# Exploring a minibinder for the ribonuclease P protein

The target is the protein component of ribonuclease P from Actinomycetota: MSDAASGATASVSACGLGPDAPSSRLVVARAVAASPRRAAPYTSLRRSSDIGMVRRIGIRRRVGGITTFVATGEPGLPRVAFVAGRAAGSAVRRNRAKRRMREAVRRAPLREGYDYVVTADGSVSEAPFATVVAWVQAALAEE

The starting binder has 63 residues: MTREEALKQFLEENPGITDPAIADEIIEDFLSKSGFTEPSEEMGDAFFLFWLKNYADYDGEDQ

The target site includes a helix bearing Ser48, Ile51, Gly52, Arg55 and Arg56, and a strand running from Phe82 to Gly85. More positive side chains surround them, among them Arg60, Arg62, Arg86, Arg94 and Lys98.

All structures and binding changes here are computed, and none has been confirmed by measurement. Each step modifies the baseline, the best design so far. Substitutions are always in the binder, and their contact partners are in the target.

## Step 1: Gln9Arg/Tyr58Trp

Binder Gln9, in helix 1, has no lasting contact, while loop residue Tyr58 rests against target Ile51. The predicted interaction benefits, and this variant becomes the baseline. Arg9 finds no regular partner either, but Trp58 reaches Ser48, Ile51 and Val83. The broader ring may help, though the two substitutions are not separated.

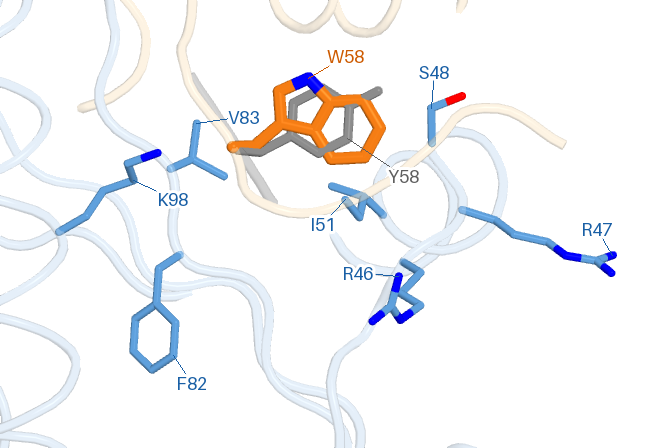
Tyr58Trp near target Ser48, Ile51 and Val83, with the old side chain gray, the new one orange and target residues blue. These views use one predicted model apiece and draw its polar contacts as dashes; the description keeps to bonds found in a majority of the models.

## Step 2: Gly16Tyr/Phe48Glu

Loop residue Gly16 grazes the target around Arg62, and Phe48, in helix 3, lies against Ile51, Gly52 and Arg55. Once both are replaced, the modelled interaction is severely undermined, and the baseline stays. No reliable pose emerges. Glutamate probably suits Phe48's partly nonpolar patch poorly, although losing a flexible glycine could also matter.

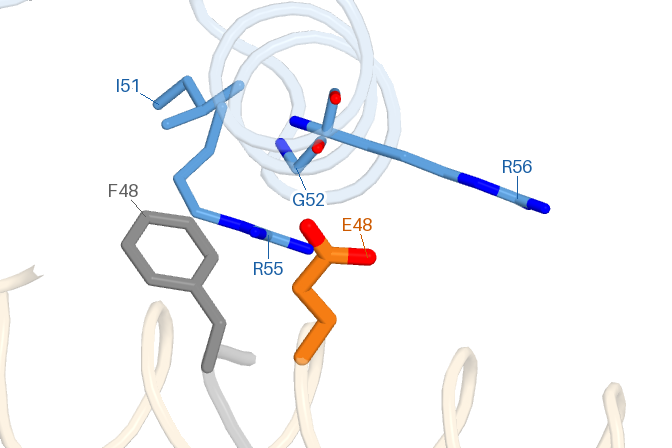
Phe48Glu overlaid on the earlier pose, beside target Ile51, Gly52 and Arg55.

## Step 3: Glu41Arg/Phe48Asn

Consider replacing Phe48 along with Glu41, which forms a salt bridge from helix 3 to target Arg56. This badly hurts predicted binding and is dropped. The binder cannot be placed with confidence. Arg41 might repel Arg56, and asparagine lacks the ring that covered Ile51 and Gly52.

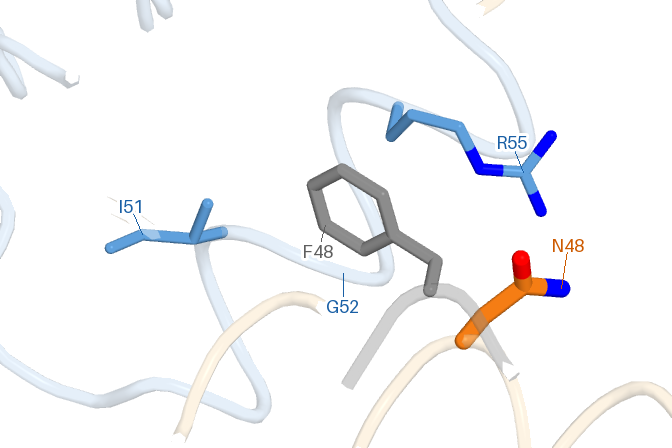
Phe48Asn overlaid on the earlier pose, beside target Ile51, Gly52 and Arg55.

## Step 4: Tyr55Gln/Gly60Leu

In the binder's tail, Tyr55 shares a backbone hydrogen bond with target Arg86, and Gly60 brushes Arg46. The variant is predicted to perform far worse than the baseline and is discarded. Its pose is uncertain, but removing a ring or a glycine could change the tail's shape.

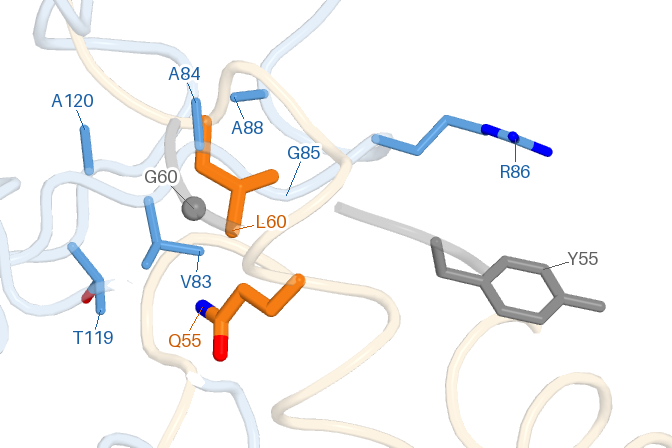
Tyr55Gln/Gly60Leu overlaid on the earlier pose, with target Val83 through Arg86.

## Step 5: Ile17Arg/Leu49Gln

Loop residue Ile17 lightly touches target Arg55 and Gly85, while Leu49, in helix 3, meets Ser48. The computed interaction suffers greatly, so the baseline holds. There is no dependable pose. Both substitutions make hydrophobic positions polar, which could disturb the binder's fold as well as its interface.

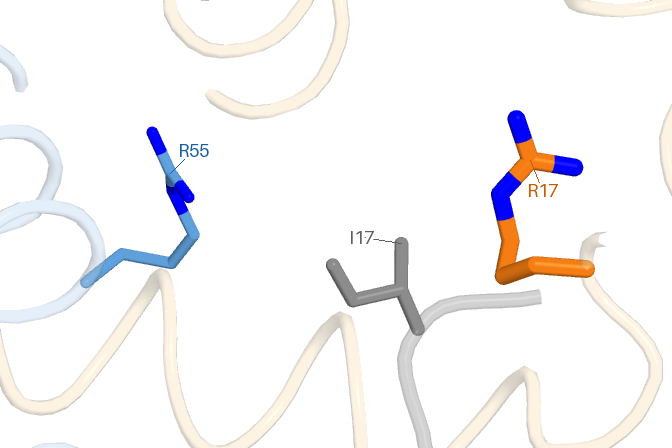
Ile17Arg overlaid on the earlier pose, near target Arg55.

## Step 6: Phe10Leu/Glu13Leu

In helix 1, Phe10 leans on target Arg55, and Glu13 has a backbone hydrogen bond to Arg60. With two leucines in their place, the predicted interaction is roughly preserved, and the baseline stays. Leu10 loses its contact, and Leu13 bonds to Arg55 instead. New contacts elsewhere, including binder Ile22 against target Ala87, may compensate.

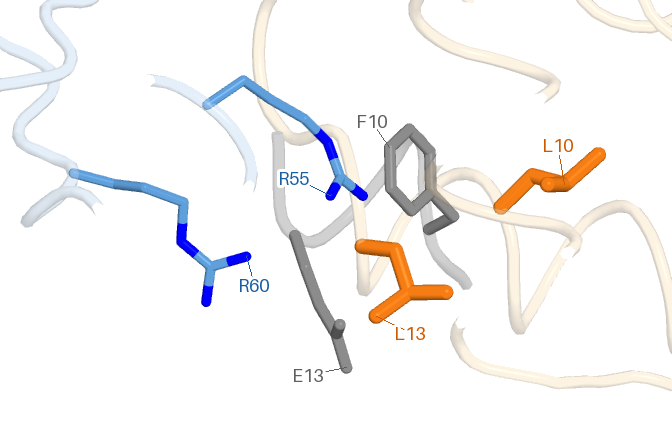
Phe10Leu/Glu13Leu near target Arg55 and Arg60, with the old binder overlaid on the new pose.

## Step 7: Phe48Arg/Asp57Gln

Now take Phe48, on the target helix, together with tail residue Asp57, which bonds to the Ala84 backbone and forms a salt bridge with Arg94. The pair sharply hurts expected binding and is not kept. No convincing pose results. Adding a positive charge while removing a negative one plausibly works against so basic a surface.

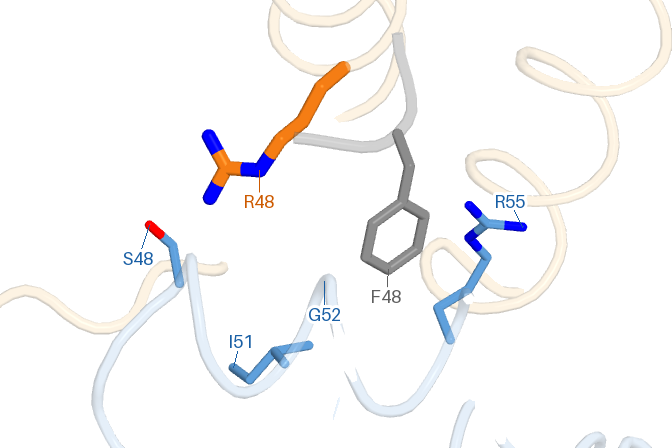
Phe48Arg overlaid on the earlier pose, beside target Ile51, Gly52 and Arg55.

## Step 8: Pro15Phe/Tyr55Trp

Pro15, at the end of helix 1, sits against target Arg62, and Tyr55 bonds to the Arg86 backbone. This variant is predicted to outperform the baseline and replaces it.

Trp55 keeps the backbone bond, while Phe15 only skims Arg62 and Asp121. The binder shifts: its Asn14 gains contacts with Arg60 and Phe69, its Trp58 reaches Arg47, and its Asp19 leaves Ala87. The gain may come from this repositioning.

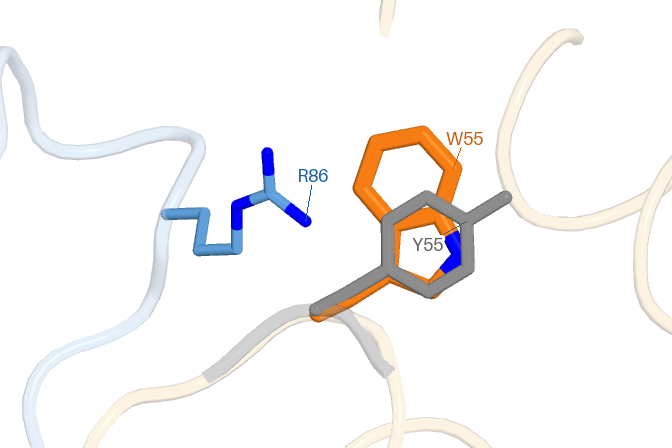
Tyr55Trp beside target Arg86.

## Step 9: Leu49Gln/Asn54Tyr

In helix 3, Leu49 touches target Ser48, and Asn54 makes a backbone hydrogen bond to Arg86. The modelled interaction suffers heavily, and neither substitution is kept. The pose is unresolved. Gln49 also appeared in step 5, which casts suspicion on it without isolating it.

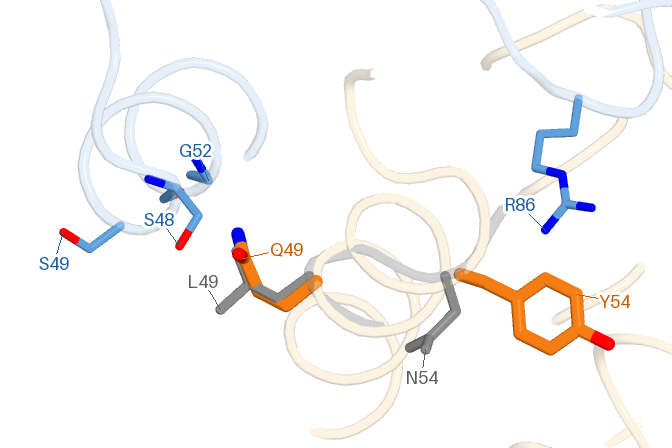
Leu49Gln/Asn54Tyr overlaid on the earlier pose, with target Ser48 and Arg86.

## Step 10: Glu13Trp/Asp57Glu

Glu13 now forms a salt bridge with target Arg60, while Asp57 holds Ala84 and Arg94. Once these substitutions are made, the predicted interaction weakens, so the baseline stands. Glu57 retains the same contacts. Trp13 lies against Arg60 with a backbone hydrogen bond but no charge pairing. That loss, or the longer acid at 57, may be responsible.

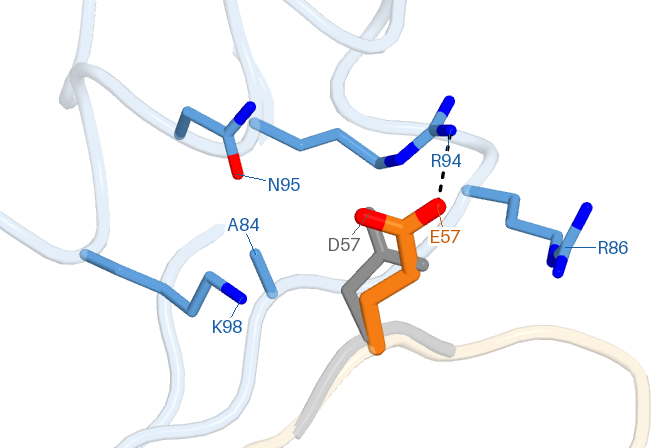
Asp57Glu among target Ala84, Arg86, Arg94 and Lys98.

## Step 11: Met43Phe/Trp55Tyr

Let's look at Met43, a helix 3 residue without a consistent target contact, and Trp55, bonded to the Arg86 backbone. The pair hurts predicted binding and is set aside. Phe43 gains no contact, while Tyr55 keeps the bond and also rests against Arg86. These contacts do not explain the decline.

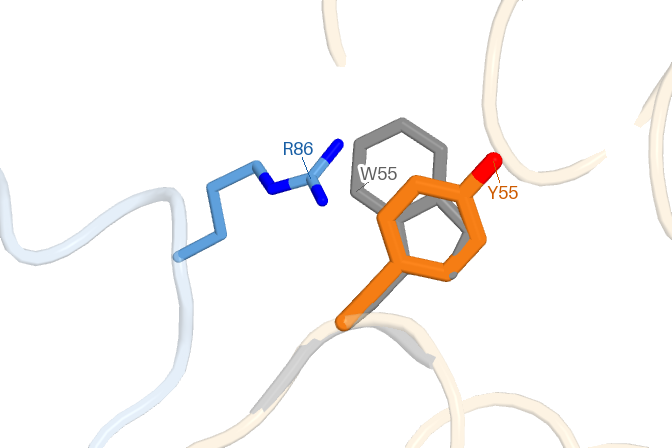
Trp55Tyr beside target Arg86.

## Step 12: Phe10Met/Glu13Asp

Phe10 contacts target Arg55, and Glu13 pairs with Arg60. The variant is computed to perform on par with the baseline, which stays. Met10 still meets Arg55, but the shorter Asp13 hardly reaches Arg60. That salt bridge therefore looks dispensable, and its loss alone is unlikely to explain step 10.

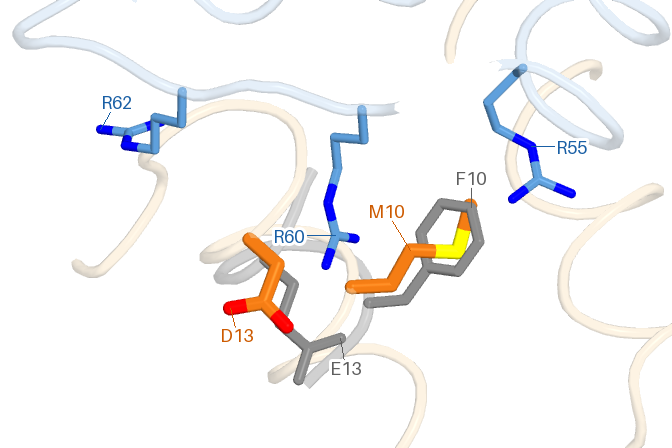
Phe10Met/Glu13Asp with target Arg55, Arg60 and Arg62.

## Step 13: Phe15Leu/Ala56Gln

Phe15 skims target Arg62 and Asp121, and tail residue Ala56 lies just within reach of Val83 through Arg86. The predicted interaction suffers severely, and the pair is dropped. Leu15 has no stable contact, while Gln56 presses against Val83, Ala84 and Gly85. The pose shifts, and binder Trp58 loses Val83. Glutamine may be too large to fit beside this strand.

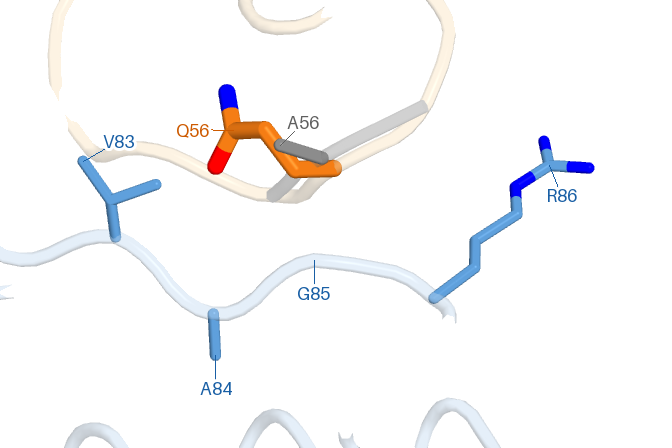
Ala56Gln along target Val83, Ala84, Gly85 and Arg86.

## Step 14: Phe10Met/Phe15Lys

Phe10 rests on target Arg55, with Phe15 at the edge of Arg62. Once both change, the expected interaction is greatly undermined, leaving the baseline in place. No trustworthy pose appears. Since Met10 was tolerated in step 12, the likelier cause is Lys15, which brings positive charge near Arg62.

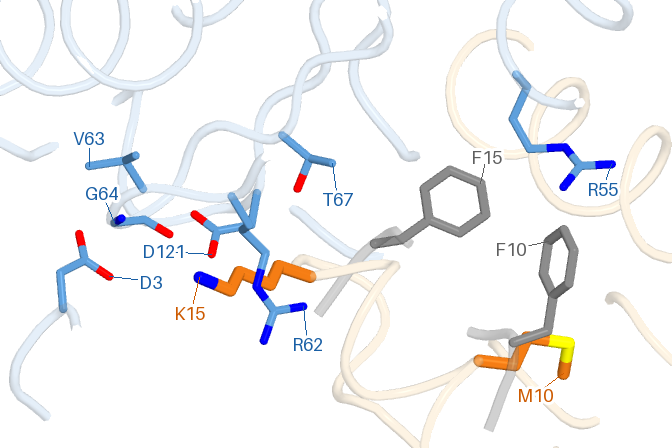
Phe10Met/Phe15Lys overlaid on the earlier pose, with target Arg55, Arg62 and Asp121.

## Step 15: Phe15Leu/Trp58Tyr

Next come Phe15, with its glancing contacts, and Trp58, which spans target Arg47, Ser48, Ile51 and Val83. This pair helps predicted binding and gives a new baseline. Leu15 just brushes Arg62, and Tyr58 touches only Ile51, so the contacts leave the gain unexplained. The result does point to Gln56 as the problem in step 13, and it questions tryptophan's role in step 1.

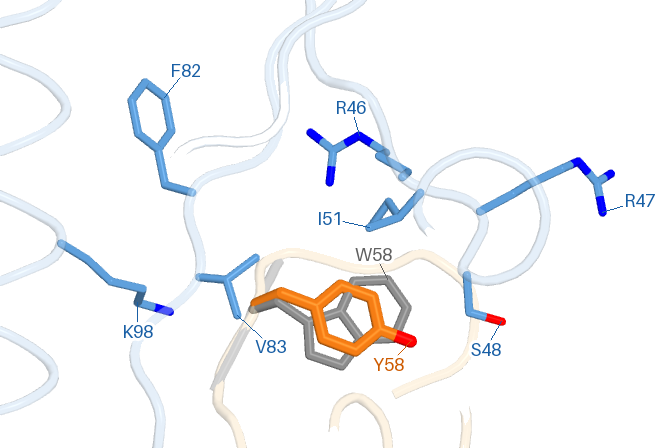
Trp58Tyr among target Arg47, Ser48, Ile51 and Val83.

## Step 16: Asn14Glu/Trp55Gln

Asn14, in helix 1, hydrogen-bonds to target Arg60 and touches Phe69, while Trp55 bonds to Arg86. The variant is predicted to perform worse than the baseline and is discarded. Glu14 forms a salt bridge with Arg55 and touches Arg60, but gives up the hydrogen bond and Phe69. Gln55 keeps the backbone bond. Either asparagine's fit or tryptophan's bulk may be missed.

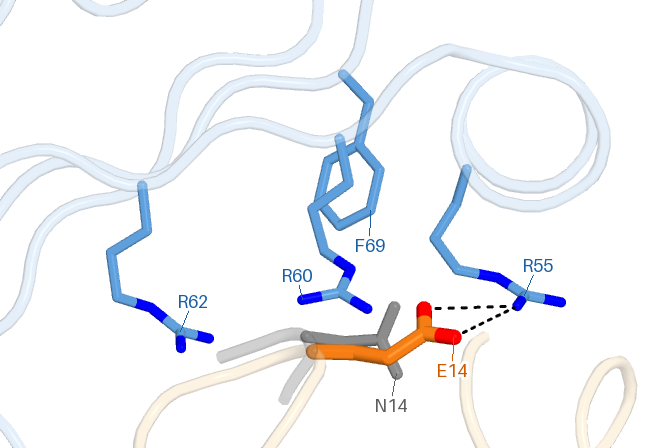
Asn14Glu with target Arg55, Arg60 and Phe69.

## Step 17: Asn14Phe/Tyr58Phe

Asn14 engages target Arg60 and Phe69, and Tyr58 meets Ile51. The computed interaction suffers, so the baseline is retained. Phe14 lies against Arg55, Arg60 and Phe69, and Phe58 adds Val83. The extra packing apparently fails to make up for the lost polar groups, notably the amide that bonded to Arg60.

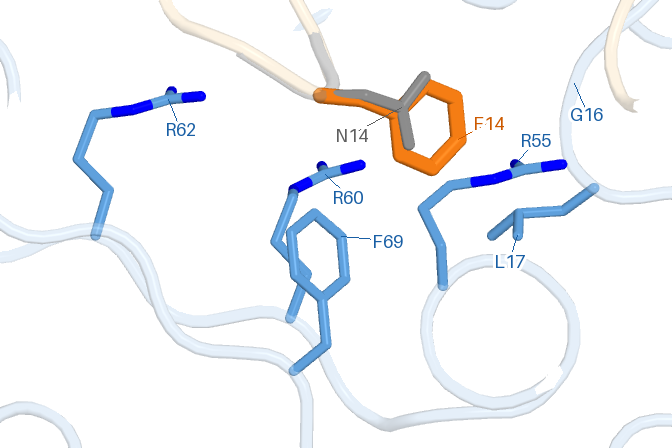
Asn14Phe near target Arg55, Arg60 and Phe69, with the old binder overlaid on the new pose.

## Step 18: Phe48Ile/Ala56Pro

Phe48 covers target Ile51, Gly52 and Arg55, while Ala56 borders the Val83 strand. With these substitutions made, the predicted interaction is deeply undermined, and the baseline stays. The binder has no reliable placement. Branched isoleucine may be a poor stand-in for a flat ring, and proline could distort the tail's backbone pairing.

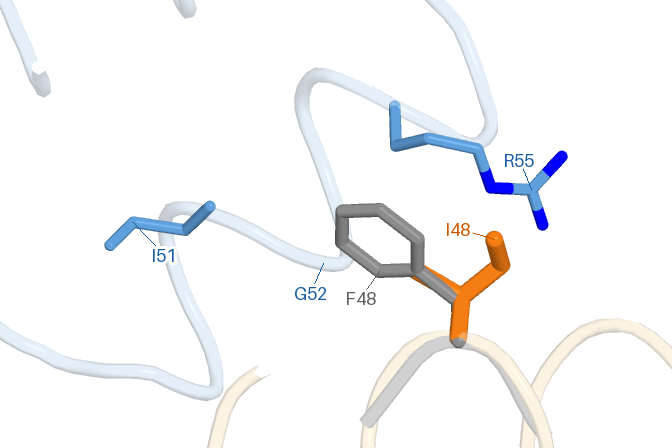
Phe48Ile overlaid on the earlier pose, beside target Ile51, Gly52 and Arg55.

## What the target wants

The best design comes from step 15: MTREEALKRFLEENLGITDPAIADEIIEDFLSKSGFTEPSEEMGDAFFLFWLKNWADYDGEDQ

It carries Gln9Arg/Pro15Leu/Tyr55Trp and is predicted to bind far better than the start, with a confidently modelled interface.

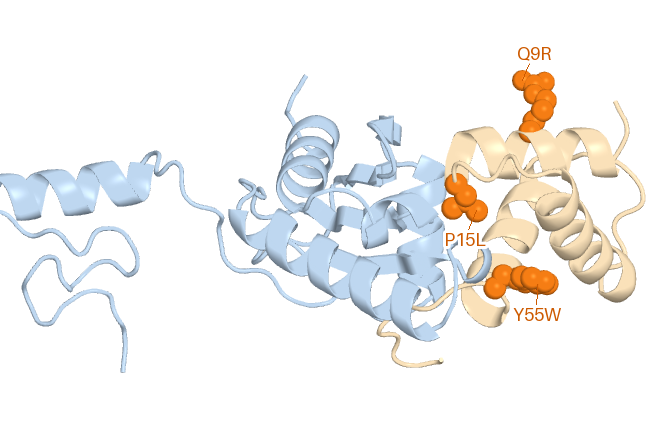
The final complex, with the target pale blue, the binder pale orange and side chains that differ from the start as orange spheres.

The predictions favor a hydrophobic center, with binder Phe48, Leu49, Trp51 and Leu52 covering the target's Ser48 helix and Val83 strand. Every variant altering Phe48 or Leu49 fares far worse, though each has a second substitution. Around this center, acids answer the target's positive charge: binder Asp45 pairs with Arg55 and Arg56, Asp57 with Arg86 and Arg94, Asp59 with Lys98 and Arg102, and Glu61 with Arg47.

In the binder's tail, the favored pattern is tryptophan at 55, small alanine at 56, aspartate at 57 and tyrosine at 58, with backbone bonds to target Arg86 and Ala84. Helix 1 does best with hydrogen-bonding Asn14 and uncharged Leu15, while positions 10 and 13 tolerate some variation.

The predictions argue against polar replacements in the center, new positive charges near the target's arginines, and bulk or proline at 56. They also give little reason to chase contacts for their own sake, since several variants with more widely touching side chains are expected to bind less well.